Researcher: The target is a DUF3912 family protein from Bacillaceae: MEFDIVGKKAYLKYGPHSYQLGIIGRNKQGNSTEYSLTIDDVIHIEVELKELVLVDVSFKDFHDWCEKNGYMRY

The starting antibody Fv, numbered sequentially along its heavy (H:) and light (L:) chains, is: VH: EVQLVESGGGLVQPGGSLRLSCAASGFSIRDYNIHWVRQAPGKGLEWVGLIDLFWGEIIYDPKFQDRATISADNSKNTAYLQMNSLRAEDTAVYYCAREDTHKFDYWGQGTLVTVSS VL: DIQMTQSPSSLSASVGDRVTITCRASRDVKGILNWYQQKPGKAPKVLIYYADRLWEGVPSRFSGSGSGTDYTLTISSLQPEDFATYYCLQTFIAPFTFGQGTKVEIK

Co-folded model of the target and the binder:
């Protein structure tokens, strides 16, 4: 299973950095969230997966990944 | 095979209401966004709103938000659009469409709503 | 709201012609732009997504290009089945908005 959301392009719909394209990263242990969005290599935002809109990943691939990693909370 | 089928259109008086259905087959509506798009006779396409059942989000074009309600029933694999306070300008073919990340890849055939006094 | 303006509103062309339709957004849509074809009495169908990616089964005579606010759909050699109305759609910022459409008619 080679697919991972880390390294994929995404943006946020809400907040002060909304609609700015960034790259999904995995946060280090001890951060408040497991994932981040890095915009322009300099702005690092801790995010929840539900806040992200992936640009170039099918919904099936994203949703399958979420289920395998325990994020199907809805 | 992937299919969407709209139903529930028809003739309504001004001020009336209708609930349109979008029955999906060949995929689960929990896995894709479902959009409602309408087209007045001889006019262009107009986005009404969407439902995202994976994250539980519903988004409307603000001009419909006070009189439109989008919902779904997962057990029937069906999305709904309720329109209230209908006016003559709401006369249109109403489509539902499946979105797979920024493209509406499958559409229903549409259902005609006619609002006539 | 993001306004999408298509040009031209209509055109007449002959089979074999190269057809170019443009779509201008009122702000940058980051390439998150689709092109749809609609024939009378039918639902639209997607031709191009992500500005330049061809959807499955769409003939290679269709191509898309552009970035930022300016996008183009090109039909390299118009065929009889291509006489239809074409719409652009941005799905970057809700409310999602279509262009007003471009009707391609036989000359």
């Amino acid at each position: 299973m080679e697919f991972d959301i880390v390294g994929k392009k995404a943006y946020l719909k809400y907040g002060p950095h909304s609609y700015q394209l960034g790259i999904i990263g995995r946060n280090k242990q001890g951060n408040s969230t497991e994932y981040s969005l890095t915009i322009d290599d300099v702005i690092h935002i801790e995010v929840e997966l539900k806040e992200l809109v992936l640009v170039d990943v099918s919904f099936k691939d994203f949703h399958d990944w979420c289920e395998k990693n325990g994020y199907m909370r809805y | 095979e992937v299919q969407l089928v709209e139903s529930g259109g028809g003739l309504v008086q001004p001020g009336g209401s209708l609930r349109l259905s979008c029955a999906a087959s060949g995929f689960s509506i929990r896995d894709y966004n479902i959009h409602w798009v309408r087209q007045a006779p001889g006019k262009g396409l107009e986005w009404v709103g969407l439902i995202d059942l994976f994250w539980g989000e519903i988004i409307y074009d603000p001009k419909f938000q006070d009189r439109a309600t989008i919902s779904a029933d997962n057990s029937k694999n069906t999305a709904y659009l309720q329109m209230n306070s209908l006016r003559a300008e709401d006369t249109a073919v109403y489509y539902c469409a499946r979105e797979d990340t920024h493209k509406f890849d499958y559409w229903g055939q549409g259902t005609l709503v006619t609002v006539s006094s | 709201d993001i306004q999408m303006t298509q040009s031209p509103s209509s055109l007449s062309a002959s089979v074999g012609d190269r057809v170019t339709i443009t779509c201008r957004a009122s702000r940058d849509v980051k390439g998150i732009l689709n092109w749809y074809q609609q024939k009378p009495g039918k639902a639209p169908k997607v031709l191009i997504y992500y500005a330049d990616r061809l959807w499955e089964g769409v003939p290679s005579r269709f191509s898309g290009s552009g970035s930022g606010t300016d996008y183009t759909l090109t039909i390299s050699s118009l065929q009889p089945e291509d006489f239809a109305t074409y719409y652009c759609l941005q799905t970057f910022i809700a409310p999602f908005t279509f262009g007003q459409g471009t009707k391609v008619e036989i000359k």

Modeller: All structures and binding effects here are computed, not measured.

Researcher: Do H:T101W and L:I32E together make the binder less effective?

Modeller: Yes, the mutant is predicted to be less effective. In CDR-H3, H:T101 hydrogen-bonds to the backbone of the target's V57 and F59. Tryptophan covers more surface but loses the F59 bond. The glutamate in CDR-L1 gains hydrogen bonds to target Y11 and Y19, while H:E57 loses its links to K13 and Y14. The extra bulk may shift the fit.

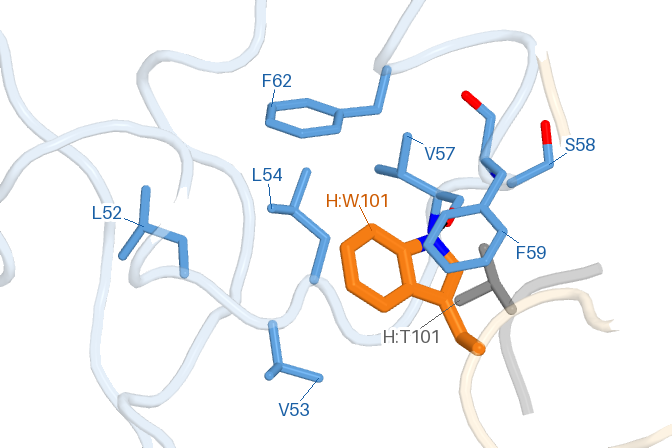
H:T101W beside target L54, V57, F59 and F62, with the old side chain gray, the new one orange and the target blue. Each close-up shows one of several predicted models, with close polar atoms joined by dashes; the discussion ignores those that don't recur across predictions.

Researcher: Does L:I93L sacrifice binding strength?

Modeller: Yes, predicted strength falls. Either side chain rests against target Y19, but the neighbouring L:F92 in CDR-L3 loses its backbone hydrogen bond to Y11, and L:K30 leaves L21. Moving the branch point may unsettle this loop.

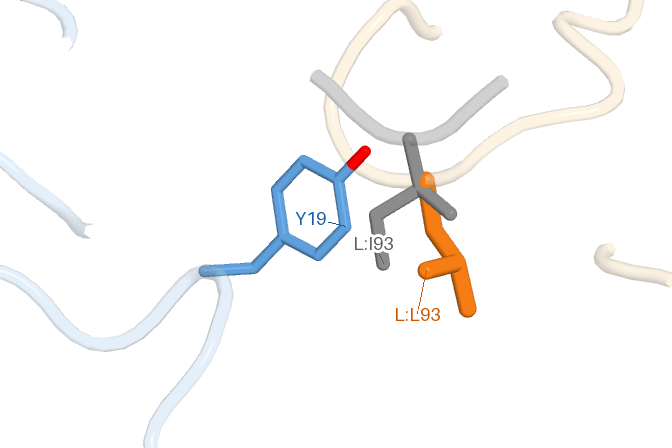
L:I93L beside target Y19.

Researcher: Is complex formation favoured or disfavoured by H:D100L?

Modeller: Strongly disfavoured in the prediction. H:D100, in CDR-H3, lies against target S58 and hydrogen-bonds to the backbone of F59. A leucine side chain cannot make that bond, and the mutant has no reliable docked position, which suggests the aspartate is an anchor.

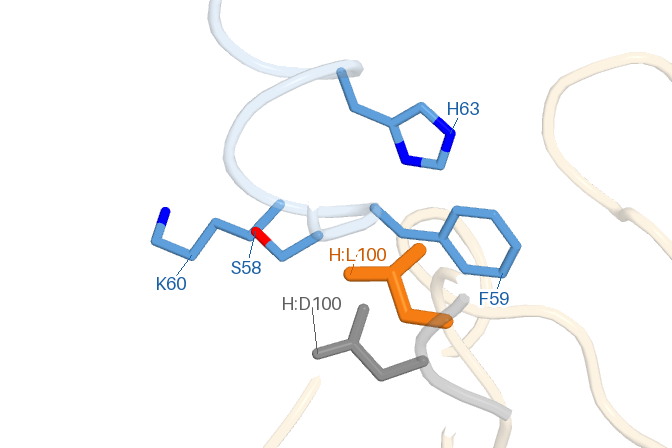
H:D100L laid onto the earlier design's pose, near target S58, F59, K60 and H63.

Researcher: Suppose we introduce H:N33K and H:H102N. Is binding predicted to drop?

Modeller: No, it's predicted to rise, making this the best design so far. Lysine in CDR-H1 keeps the contact with target F59. In CDR-H3, asparagine replaces histidine's packing against V55 with a hydrogen bond to its backbone, and H:T101 now reaches V55 and D56. A small amide may suit that exposed backbone, though either substitution could be responsible.

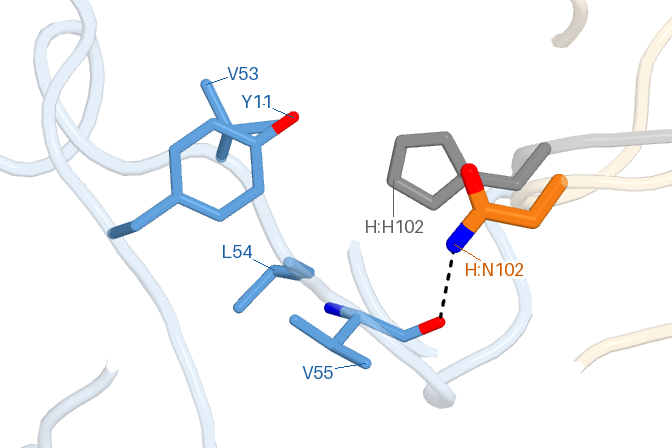
H:H102N near target Y11, L54 and V55.

Researcher: Can H:F54W with H:T101I be regarded as beneficial?

Modeller: No, the pair is predicted to be inconsequential and is not kept. In CDR-H2, tryptophan retains phenylalanine's contacts with target H63, C66 and R73 and adds F62. Isoleucine nestles against L54, V55, V57 and F59 but gives up threonine's hydrogen bonds. A gain and a loss may cancel.

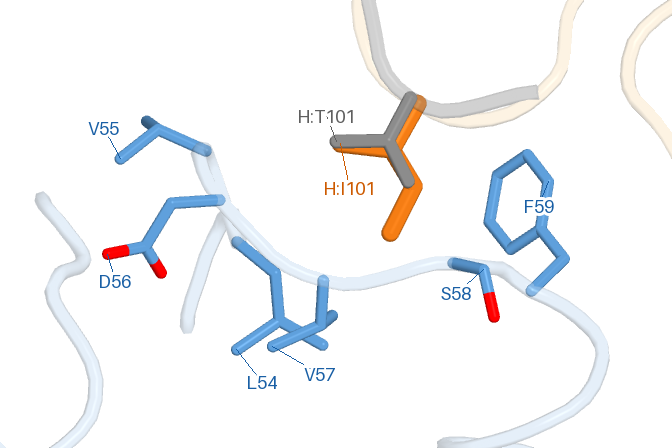
H:T101I along target L54 to F59.

Researcher: Do L:R53E and L:T91S make the binder less effective?

Modeller: No, it is predicted to be about equally effective, so the best design so far stands. The charge reversal in CDR-L2 removes the salt bridge to target D56, and serine, like threonine, only grazes Y11. The bridge seems dispensable, perhaps because water competes for exposed charges.

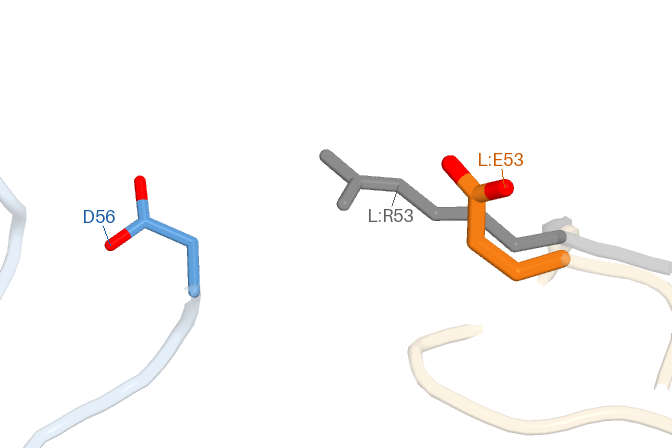
L:R53E near target D56.

Researcher: Does H:F54W alone sacrifice binding strength?

Modeller: No, predicted strength improves, and this becomes the best design so far. The partners are unchanged: target H63, C66 and R73, plus a backbone-to-backbone hydrogen bond with Y74. No new contact explains the gain, but the larger ring plausibly covers that patch more fully.

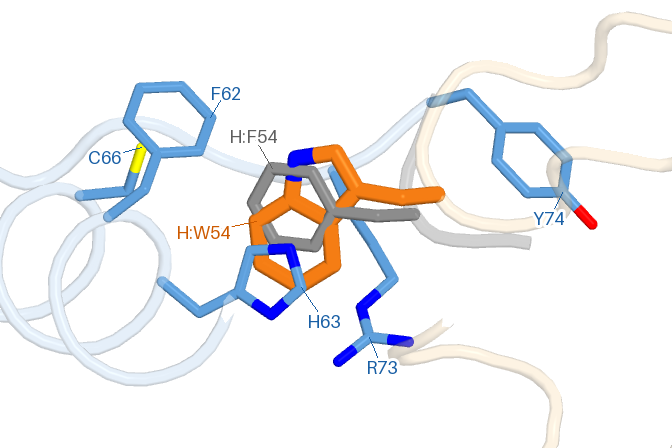
H:F54W among target F62, H63, C66, R73 and Y74.

Researcher: Is complex formation favoured or disfavoured by H:D100E with L:F92G?

Modeller: It is predicted to be heavily disfavoured. Glutamate keeps the hydrogen bond to target F59 but no longer packs against it. Glycine removes the ring lying against Y11 and Y19, and its backbone bonds to Y19 instead of Y11. The longer acid, the missing ring or both could be costly.

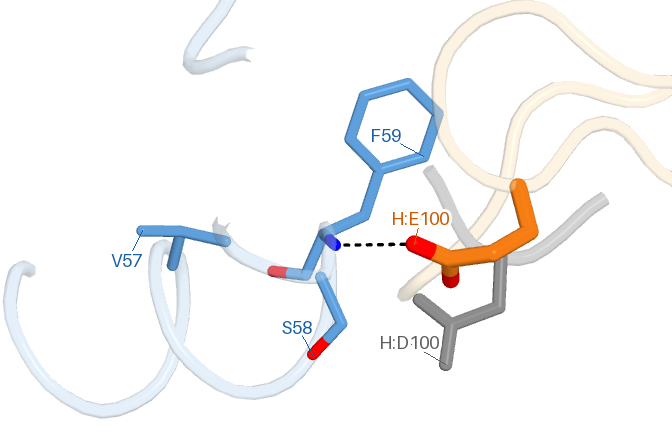
H:D100E beside target V57, S58 and F59.

Researcher: If we introduce H:D31R and H:W54F, is binding predicted to drop?

Modeller: No, it's predicted to stay level, and neither is kept. Arginine in CDR-H1 trades a salt bridge with target R73 for one with D64 and also engages H63. Phenylalanine still fits against H63, C66 and R73, but the backbone bond to Y74 goes. The arginine may compensate for the smaller ring.

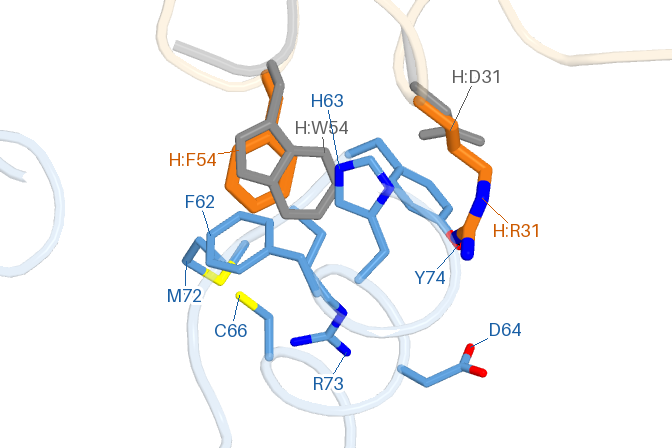
H:W54F and H:D31R near target F62, H63, D64, C66, R73 and Y74.

Researcher: Can H:E99Q with H:T101I be regarded as beneficial?

Modeller: No, the predicted effect is negligible, so we keep the best design so far. Glutamine in CDR-H3 sits more closely against target F59. Isoleucine contacts D56 and S58 in place of V55 and V57, and the bonds from H:T101 and H:N102 to the target's backbone disappear. Packing seems able to stand in for them.

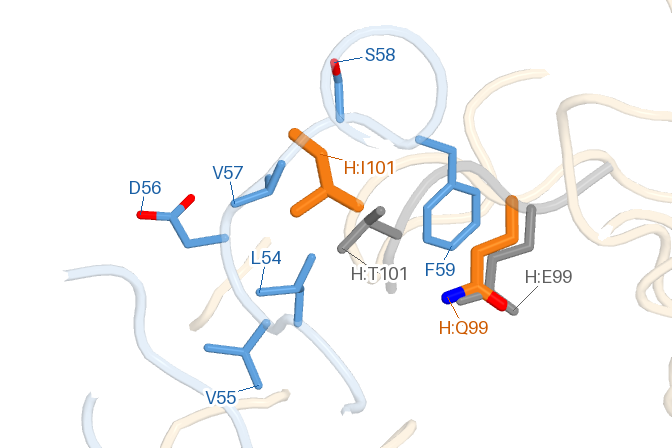
H:T101I and H:E99Q along target L54 to F59.

Researcher: Do H:D100G and L:F92Y make the binder less effective?

Modeller: Yes, far less effective in the prediction. Tyrosine preserves the contacts with target Y11 and Y19 and adds a hydrogen bond to Y19's backbone. Glycine loses aspartate's hold on S58 and F59. That is the likelier cause, even though H:T101 picks up a bond to F59.

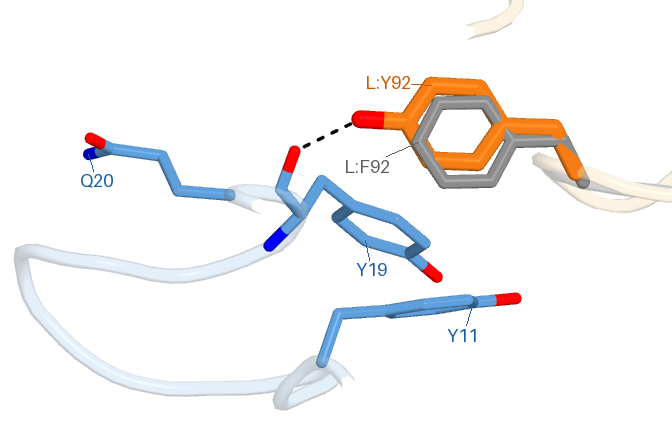
L:F92Y beside target Y11, Y19 and Q20.

Researcher: Does H:D100Y with L:Y50F sacrifice binding strength?

Modeller: Yes, a large loss is predicted. The mutant has no dependable binding pose, so its contacts cannot be read. L:Y50, in CDR-L2, lies against target V55 and D56 and loses only a hydroxyl. Replacing the short acid at F59 with a bulky ring seems more disruptive.

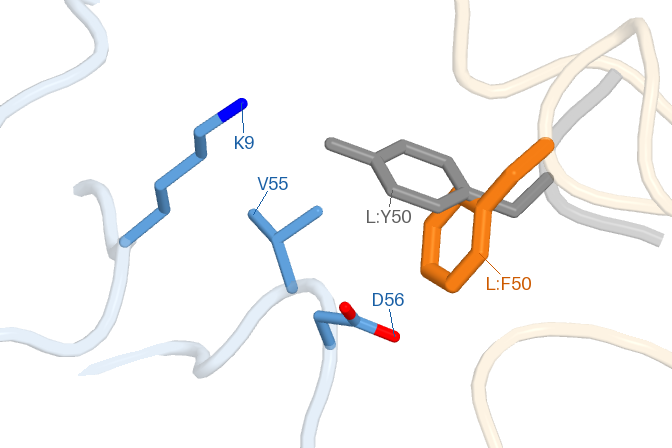
L:Y50F near target K9, V55 and D56.

Researcher: Is complex formation favoured or disfavoured by H:W54N?

Modeller: The prediction strongly disfavours it. Asparagine touches only target Y74, abandoning H63, C66, R73 and the backbone hydrogen bond. The adjacent H:W55 also loses F62. A small polar group apparently cannot replace an aromatic face here.

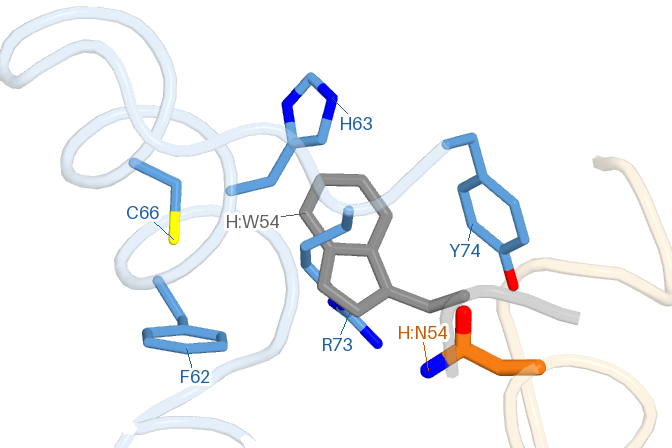
H:W54N near target F62, H63, C66, R73 and Y74.

Researcher: Suppose we introduce H:Y32T and L:F92S. Is binding predicted to drop?

Modeller: Yes, it's predicted to drop sharply. Threonine in CDR-H1 merely brushes target F59, as tyrosine does. Serine, like the earlier glycine, loses the packing against Y11 and Y19 and moves its backbone bond to Y19. That repetition points to the missing ring, though neither substitution is isolated.

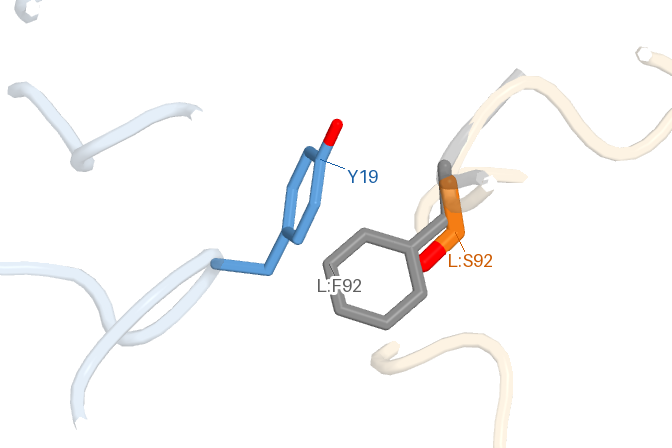
L:F92S near target Y19, with the old binder laid onto the new pose.

Researcher: Can H:G56M with H:N102E be regarded as beneficial?

Modeller: No, it is predicted to be detrimental. Methionine in CDR-H2 gains packing against target Y74. Glutamate bonds to Y11 instead of the V55 backbone, and L:I32 loses V55. Unlike an amide, a carboxylate cannot donate a hydrogen bond to a backbone carbonyl, although losing glycine's flexibility could also matter.

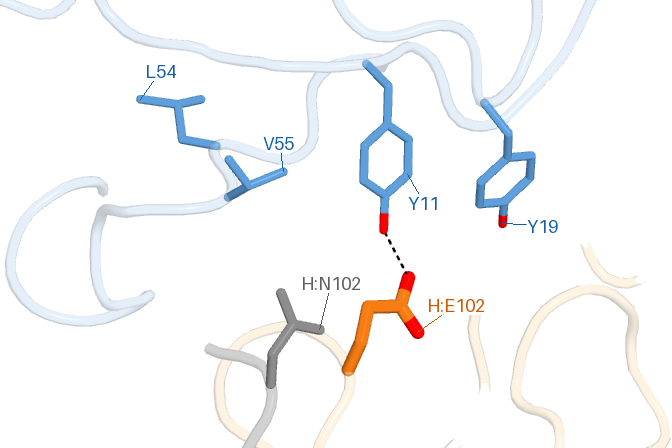
H:N102E near target Y11, Y19, L54 and V55.

Researcher: Does H:T101A make the binder less effective?

Modeller: No, predicted binding is about the same, and the substitution is not kept. Alanine loses the hydrogen bond to target V57 but touches D56 and V57. H:N102 switches to the D56 backbone, and L:Y50 bonds to K9. Threonine's hydroxyl looks dispensable.

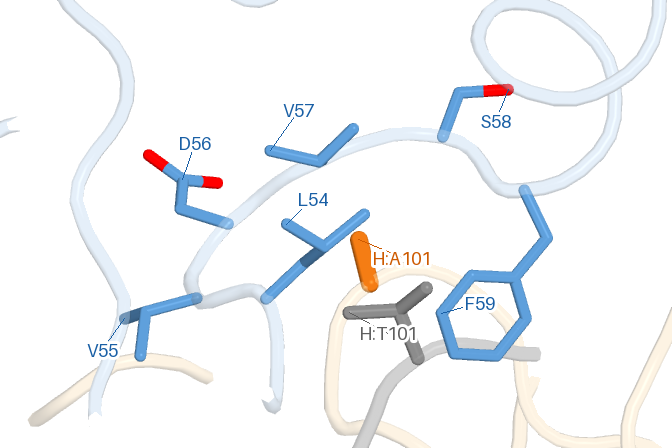
H:T101A along target L54 to F59.

Researcher: Does H:T101M with L:I93K sacrifice binding strength?

Modeller: No, predicted strength improves, giving a new best design so far. Methionine drops the bond to target V57 and lies along D56, V57 and S58, while H:Y32 settles against F59. Lysine keeps isoleucine's contact with Y19. Flexible, unbranched side chains may follow these surfaces better, but the credit cannot be divided.

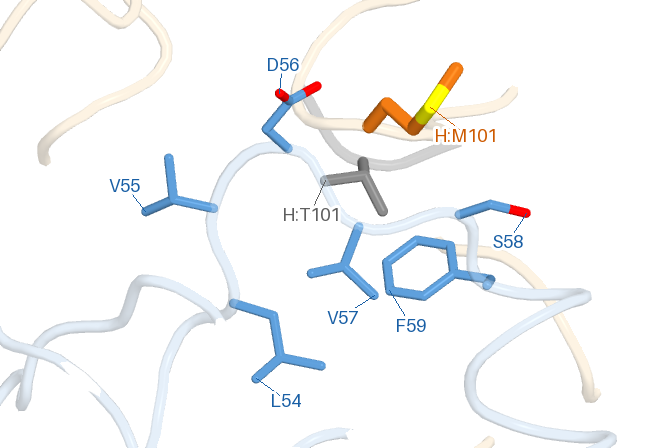
H:T101M along target L54 to F59.

Researcher: Is complex formation favoured or disfavoured by L:R53Y with L:F92W?

Modeller: Disfavoured, according to the prediction. Tyrosine replaces the salt bridge to target D56 with a hydrogen bond and packing. Tryptophan keeps phenylalanine's contacts with Y11 and Y19 and adds L21. These contacts do not explain the decline.

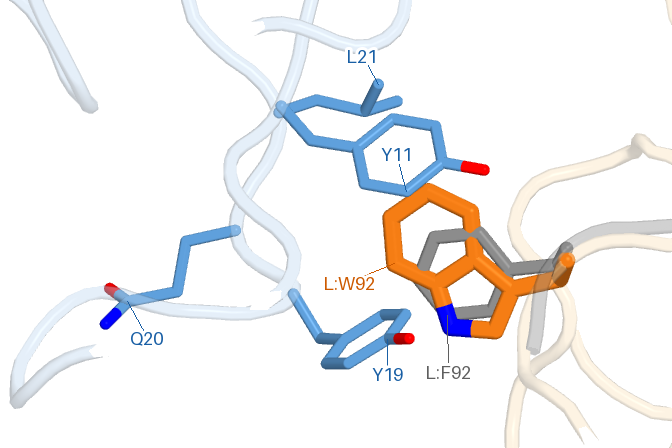
L:F92W beside target Y11, Y19, Q20 and L21.

Researcher: Which design is best overall?

Modeller: The one carrying H:N33K, H:F54W, H:T101M, H:H102N and L:I93K. It is predicted to bind far better than the start, with a confidently modelled interface.

Its sequence is: VH: EVQLVESGGGLVQPGGSLRLSCAASGFSIRDYKIHWVRQAPGKGLEWVGLIDLWWGEIIYDPKFQDRATISADNSKNTAYLQMNSLRAEDTAVYYCAREDMNKFDYWGQGTLVTVSS VL: DIQMTQSPSSLSASVGDRVTITCRASRDVKGILNWYQQKPGKAPKVLIYYADRLWEGVPSRFSGSGSGTDYTLTISSLQPEDFATYYCLQTFKAPFTFGQGTKVEIK

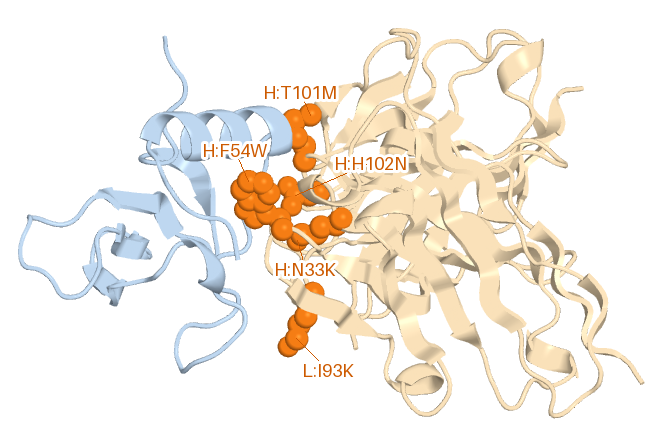
The final complex, with the target pale blue, the binder pale orange and the side chains that differ from the start as orange spheres.

Researcher: What does this target want from a binder?

Modeller: The predictions favour aspartate at H:100, bonded to the target's F59 backbone, and a large aromatic at H:54, preferably tryptophan, against H63, C66 and R73. They also favour phenylalanine at L:92 against Y11 and Y19, though the evidence there comes from paired substitutions.

Around those anchors, they favour asparagine at H:102 facing the backbone of target L54 to D56, together with lysine at H:33 against F59. H:101 is tolerant, with methionine doing best alongside lysine at L:93. The salt bridge from L:R53 to D56 appears optional.

They argue against replacing H:D100, putting a small polar residue at H:54, stripping the ring from L:92, or using leucine at L:93. Extra contacts alone are a poor guide, since mutants with tryptophan at H:101 or L:92 touch more of the target there yet are predicted to bind less well.